# A nanobody against an Immunity protein 40 domain-containing protein

The target was an Immunity protein 40 domain-containing protein from Pseudomonadota.

Target sequence: MTFLPPELALQSISHREIVLPLNAAIEAVDYFASKQIHILGWEGWILAEDGRVGHGSAPQGTTNLEDLSPLDAAELCRQTIPIAAREWSRDHPDSTDRLHFCITILCEPVPKIART

Starting nanobody, numbered sequentially along the chain: QVQLQESGGGLVQAGGSLRLSCAASGYSVSNAIMAWYRQAPGKEREFVAAIFRDGRTIYADSVKGRFTISRDNAKNTVYLQMNSLKPEDTAVYYCAAYISSPGDDGSYWGQGTQVTVSS

This is the structural model for those sequences.
């Protein structure tokens, strides 16, 4: 996880993707906003009790945010992720599955575009 | 039961204007994040604009300065004023509500309204 502080990166259930539980996902969104890293979207991932990972009942999230500023994209994600988490929990009250949030960012080698 | 109904779409020549409406029932638009998305044939749905509960607005760069999202709480309706329309604005436009309230948490979507911009 090359773009996250170690304490957030360690919470990801994927080595290749940024896939975080709710509280860590919100911290990551705020971190990316503070660094003006452009969030392109999020989608839900399910971690089953047996360790399998999939998208099954997970929320689809919000995607294709490349046409927003980095701060506006982050604000939309910050506001919509908790809503999706509460909806999923309400709809799956007896599940042992754990909802996670895959956050996609724009990986730029030159950070000159973050002015807002 | 939260329901959203879009209206106001149609055929318009480039440079023209349309105002889309999203009438909500079952929940107050003042207590939701209200958004517009659009989907052109063969493309993924894309973000257009949102208005947050505190009234702050955000826009996709492709529509800034041309489109305005607004809210009329008395009519429980959200609008998208679309000016200086271009053929690339042709799409089905969807209203969405993101609700953070016990029992109603979630995302809610209308069925969409077609906007066609001819050159």
């Amino acid at each position: 996880m090359t773009f996250l502080p170690p304490e957030l990166a360690l919470q990801s259930i994927s080595h290749r993707e940024i896939v975080l539980p709710l509280n860590a996902a919100i911290e990551a969104v705020d971190y990316f906003a503070s660094k003006q890293i452009h969030i392109l979207g999020w989608e839900g991932w399910i971690l089953a009790e047996d360790g399998r990972v999939g998208h099954g009942s997970a929320p689809q999230g919000t995607t294709n945010l490349e046409d927003l500023s980095p701060l506006d994209a982050a604000e939309l994600c910050r506001q919509t992720i908790p809503i999706a988490a509460r909806e999923w929990s309400r709809d799956h009250p007896d599940s042992t599955d754990r909802l996670h949030f895959c956050i996609t960012i724009l990986c730029e080698p030159v950070p000159k575009i973050a002015r807002t | 039961q939260v329901q959203l109904q879009e209206s106001g779409g149609g055929l318009v020549q480039a440079g023209g204007s349309l105002r889309l409406s999203c009438a909500a029932s079952g929940y107050s638009v003042s207590n939701a994040i209200m958004a517009w998305y659009r989907q052109a044939p063969g493309k993924e749905r894309e973000f257009v604009a949102a208005i947050f509960r505190d009234g702050r607005t955000i826009y996709a760069d492709s529509v800034k300065g041309r489109f305005t999202i607004s809210r009329d709480n008395a009519k429980n309706t959200v609008y998208l004023q679309m000016n200086s329309l271009k053929p690339e604005d042709t799409a089905v436009y969807y209203c969405a509500a993101y609700i953070s309230s016990p029992g109603d948490d979630g995302s809610y979507w209308g069925q969409g309204t077609q906007v066609t911009v001819s050159s």

All structures and binding effects here were computed, not measured, and may be mistaken.

## CDR2 and CDR3 at target residues E75 to T80

Trial 1. Under F to L at position 52, in CDR2, the predicted affinity of the binder moved downward. F52 had rested against E75 and Q79 on a target helix. Leucine kept the hydrophobic character but gave up the flat ring, which may have covered those side chains better in this design. The variant had no reliable pose, so its contacts were unknown.

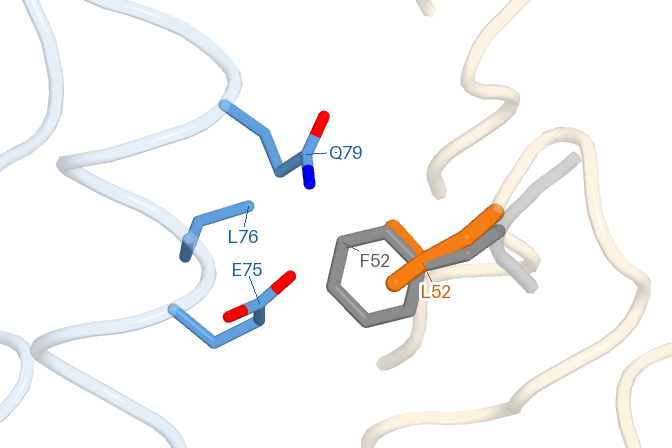
F to L at position 52, with the old side chain in gray, the new one in orange and target residues E75, L76 and Q79 in blue. Dashes in these pictures mark polar contacts in a single prediction; the discussion ignores those that don't recur across predictions.

Trial 2. Introducing F to W at position 52 brought a decline in predicted binding. Tryptophan offered a larger aromatic surface where phenylalanine had met target E75 and Q79, but the complex could not be modelled with confidence. The extra bulk may have been hard to accommodate against the helix.

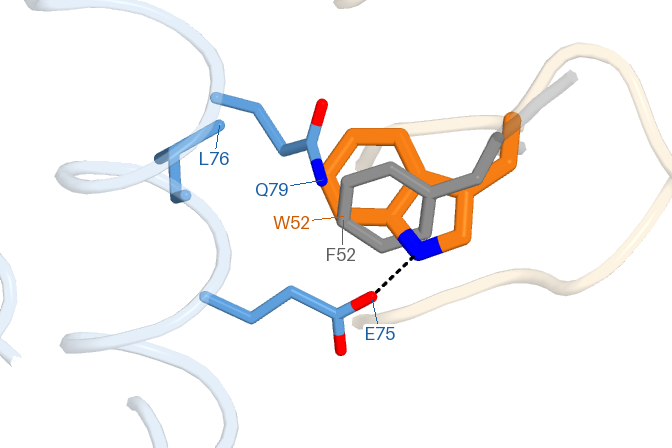
F to W at position 52, with target E75, L76 and Q79.

Trial 3. The computed binding call for Y to R at position 98, in CDR3, was a loss. Y98 had lain against target T80, and no dependable placement emerged for arginine. A flexible, charged chain was probably a poor substitute for a ring beside the small, uncharged threonine.

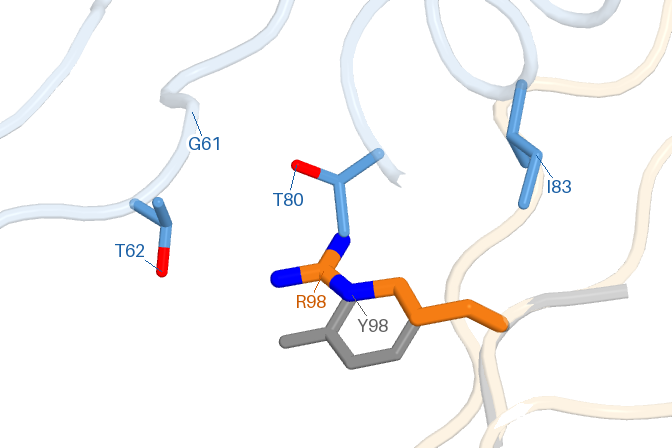
Y to R at position 98, laid onto the earlier pose, with target G61, T62, T80 and I83.

Trial 4. Together, F to L at position 52 and D to N at position 104 amounted to a downgrade to modelled binding. In CDR3, D104 had only grazed target R90, whereas F52 had sat against E75 and Q79. The new contacts were uncertain. Removing the charge at 104 did not rescue the leucine mutation, although its separate effect was not tested.

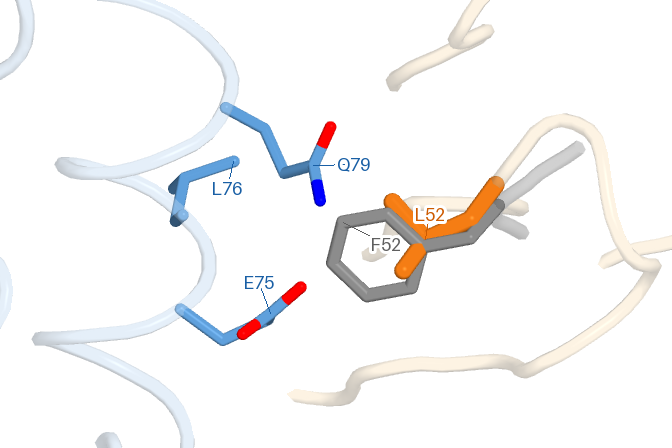
F to L at position 52, beside target E75, L76 and Q79.

## Around target D72 and R86

Trial 5. When it came to I to H at position 58, in CDR2, predicted binding got worse. I58 had leaned on target D72, a packing contact despite the acid's charge. Histidine can hydrogen bond to a carboxylate, but there was no trustworthy pose to show such a bond. The branched, nonpolar shape may simply have fitted better.

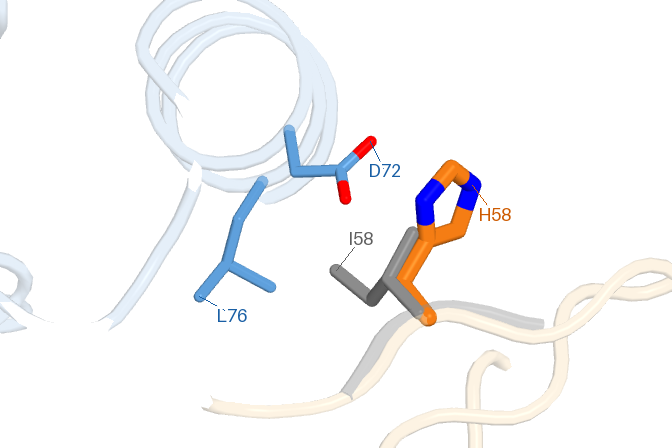
I to H at position 58, laid onto the earlier pose, with target D72 and L76.

Trial 6. For this binder, D to Q at position 105, in CDR3, was predicted to hinder binding. D105 had pressed against target R86 and formed a salt bridge with it, while its backbone hydrogen bonded to R90. The variant's arrangement was unresolved. Glutamine gave up the charge, and its longer polar chain perhaps supplied nothing in exchange.

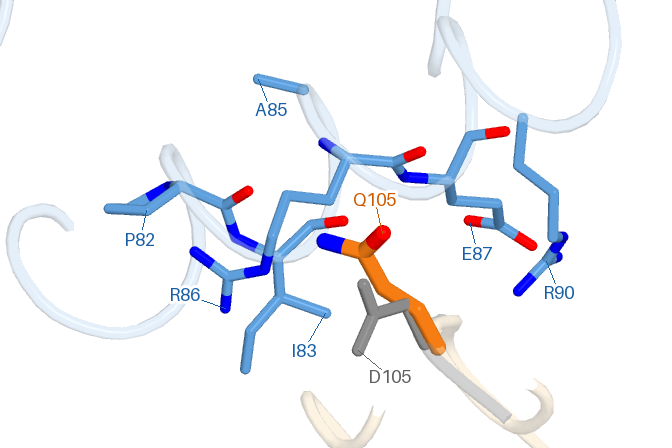
D to Q at position 105, laid onto the earlier pose, near target I83, R86, E87 and R90.

Trial 7. Under I to T at position 58 and S to V at position 100, the expected affinity moved downward. Threonine shortened the side chain that had touched target D72. In CDR3, S100 had contacted target I83 and hydrogen bonded to R86, and valine lacked its hydroxyl. With two mutations and no credible pose, neither could be singled out.

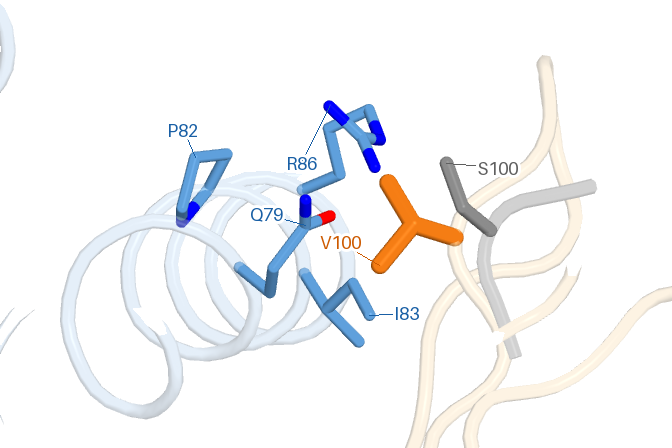
S to V at position 100, laid onto the earlier pose, with target Q79, P82, I83 and R86.

Trial 8. Introducing I to N at position 58 gave a decline in computed binding. A small polar amide replaced the hydrocarbon against target D72, and its placement remained uncertain. Histidine and asparagine had now each fared worse as single mutations, suggesting that nonpolar packing mattered more here than a possible hydrogen bond to the acid.

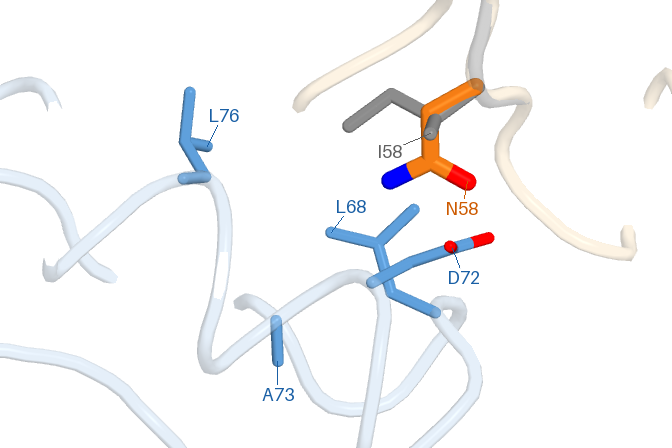
I to N at position 58, laid onto the earlier pose, with target L68, D72, A73 and L76.

Trial 9. The predicted binding call for F to L at position 52 with S to D at position 100 was a loss. The pair removed the ring from target E75 and Q79 and put an acid where serine had bonded to R86. No firm pose resulted. Binder D105 already paired with that arginine, so a second acid may have competed with it, though leucine alone could have explained the loss.

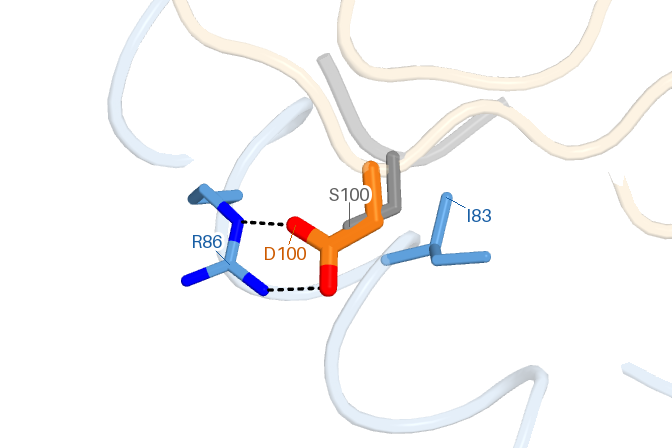
S to D at position 100, with target I83 and R86.

Trial 10. D to V at position 105 came out as an upgrade to predicted binding. The aspartate's salt bridge to target R86 and backbone bond to R90 gave way to valine packing across I83, R86, E87 and R90. Elsewhere, binder S101 gained a backbone hydrogen bond to R86, and binder R56 lost its salt bridge to target D72.

Arginine and glutamate carry their charges on hydrocarbon stems, which together with I83 could form a nonpolar patch. That would explain why compact valine helped where polar glutamine had not. This variant replaced the starting sequence as the working design.

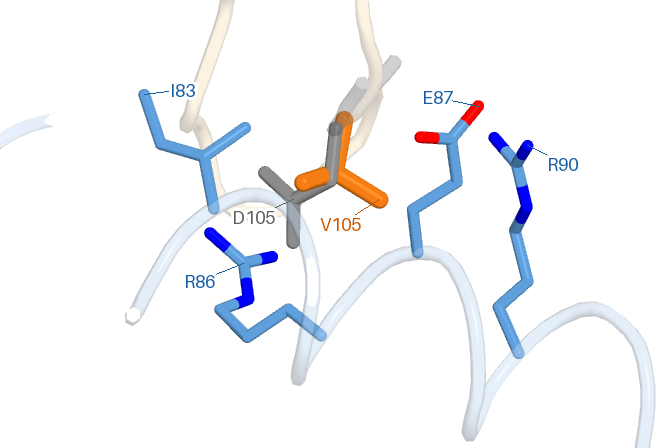
D to V at position 105, with target I83, R86, E87 and R90.

## The target helix and the loop at Q60 and G61

Trial 11. When it came to F to W at position 52, now alongside V105, modelled binding got far worse. Phenylalanine had still been lying against target E75 and Q79, and the tryptophan variant again could not be placed reliably. A loss in two backgrounds strengthened the inference that the larger ring fitted poorly.

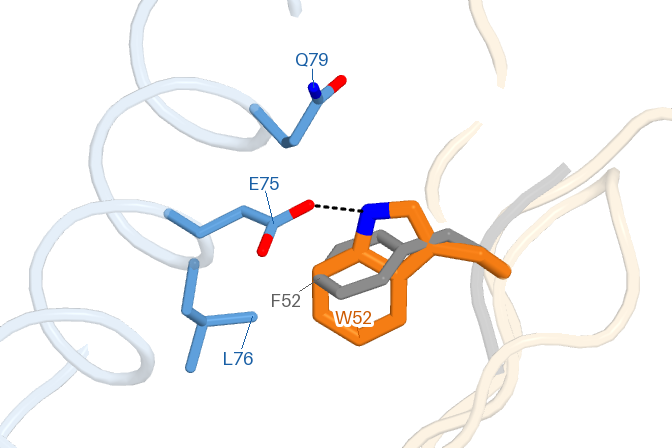
F to W at position 52, beside target E75, L76 and Q79.

Trial 12. For this binder, S to R at position 107, in CDR3, helped predicted binding greatly. Serine had made only glancing contact with target E87. Arginine reached a target loop and hydrogen bonded to the backbone of Q60 and G61. Its length and its several hydrogen bond donors suit backbone carbonyls, and it probably gave CDR3 an anchor beyond the helix. The gain came even though binder S100 and S101 both lost their hydrogen bonds to target R86. R107 joined V105 in the working design.

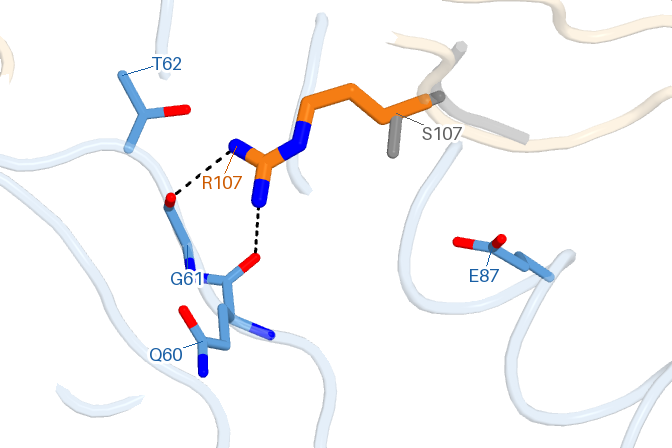
S to R at position 107, with target Q60, G61, T62 and E87.

Trial 13. Under F to L at position 52 and S to D at position 100, the computed affinity moved upward. S100 had been touching only target I83; aspartate kept that contact and added packing and a salt bridge with R86. L52 held on to target Q79 but no longer met E75. Nearby, binder R53 gained a hydrogen bond to Q79, and binder I58 extended its packing to target L68 and E75.

The same pair had lost ground in trial 9. With D105 and the serine's hydrogen bond now gone, R86 was plausibly free to take a new acidic partner. Neither mutation was isolated in this background, so the credit belonged to the pair, and both entered the working design.

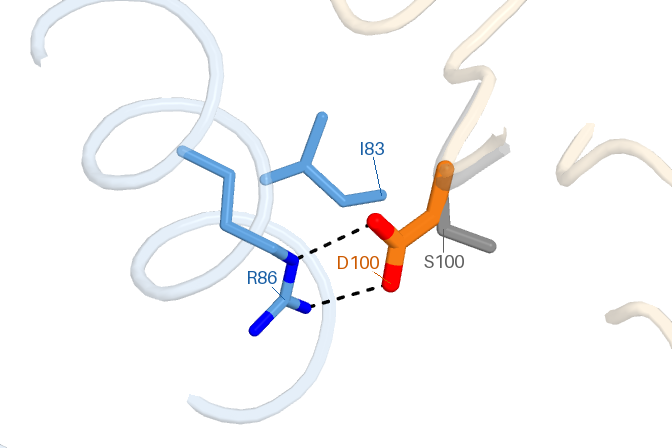
S to D at position 100, beside target I83 and R86.

## CDR3 across target T80 to R90

Trial 14. Introducing I to L at position 99 and G to R at position 106 produced a steep decline in predicted binding. I99 had only brushed target I83, and G106 had scarcely reached I83 and E87. These light contacts did not explain the loss, and the variant had no convincing pose. Either mutation might have disturbed the shape of CDR3, since glycine permits unusual backbone angles and isoleucine's branching restricts them.

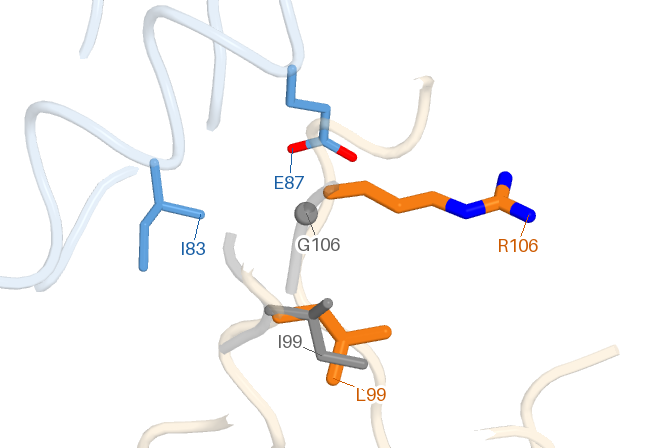
I to L at position 99 and G to R at position 106, laid onto the earlier pose, with target I83 and E87.

Trial 15. The modelled binding call for D to K at position 100 with V to L at position 105 was a large loss. Lysine put a positive charge where aspartate had paired with target R86, inviting repulsion. Leucine enlarged a side chain that had nestled against R86, E87 and R90, with a backbone hydrogen bond to R90 by this stage. The new geometry was uncertain, and either mutation or both could have been responsible.

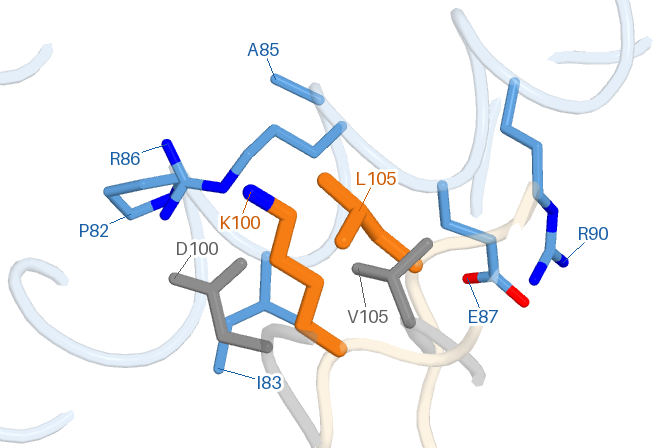
D to K at position 100 and V to L at position 105, laid onto the earlier pose, near target I83, R86, E87 and R90.

Trial 16. Y to R at position 98 amounted to a severe downgrade to expected binding. Tyrosine had still been resting on target T80, and arginine again yielded no reliable complex. As in trial 3, the ring seemed to provide packing that a charged chain could not replace. The working design kept Y98.

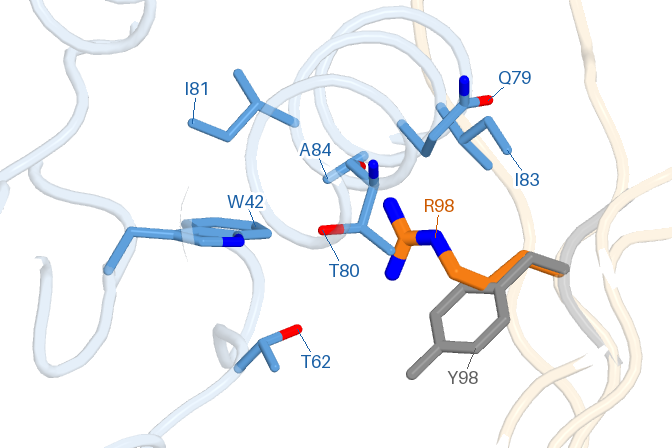
Y to R at position 98, laid onto the earlier pose, near target W42, T62, T80 and I83.

## The whole interface

The best design was the one from trial 13, predicted to bind far better than the start and modelled with a confident interface. It carried F to L at position 52, S to D at position 100, D to V at position 105 and S to R at position 107.

Final sequence: QVQLQESGGGLVQAGGSLRLSCAASGYSVSNAIMAWYRQAPGKEREFVAAILRDGRTIYADSVKGRFTISRDNAKNTVYLQMNSLKPEDTAVYYCAAYIDSPGDVGRYWGQGTQVTVSS

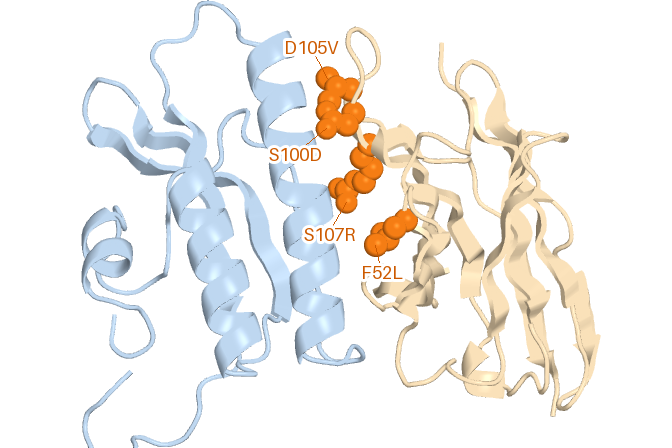
The final complex, with the target in pale blue, the binder in pale orange and the side chains that differ from the start as orange spheres.

In CDR3, the predictions favored a compact hydrophobic residue at 105 against target R86, E87 and R90, a long hydrogen bond donor at 107 reaching the G61 backbone, and tyrosine at 98 on T80. An acid at 100 facing R86 was favored together with leucine at 52, but only once V105 and R107 were present.

Further along the helix, they favored a moderately sized hydrophobic residue at 52, which shared target Q79 with binder I33 and R53, and isoleucine at 58 against L68, D72 and E75. Binder R56 formed a salt bridge with E75. The framework also carried contacts, none tested by mutation: binder E44 and R45 bonded to target N64, F47 covered target L68 and L76, A60 through S62 met target D67, and K64 paired with target D72.

The predictions disfavored tryptophan at 52, polar residues at 58, arginine at 98 and glutamine at 105, as well as the pairs L99 with R106 and K100 with L105. Overall, they favored packing against the stems of the target's charged side chains while giving R86 a single acidic partner.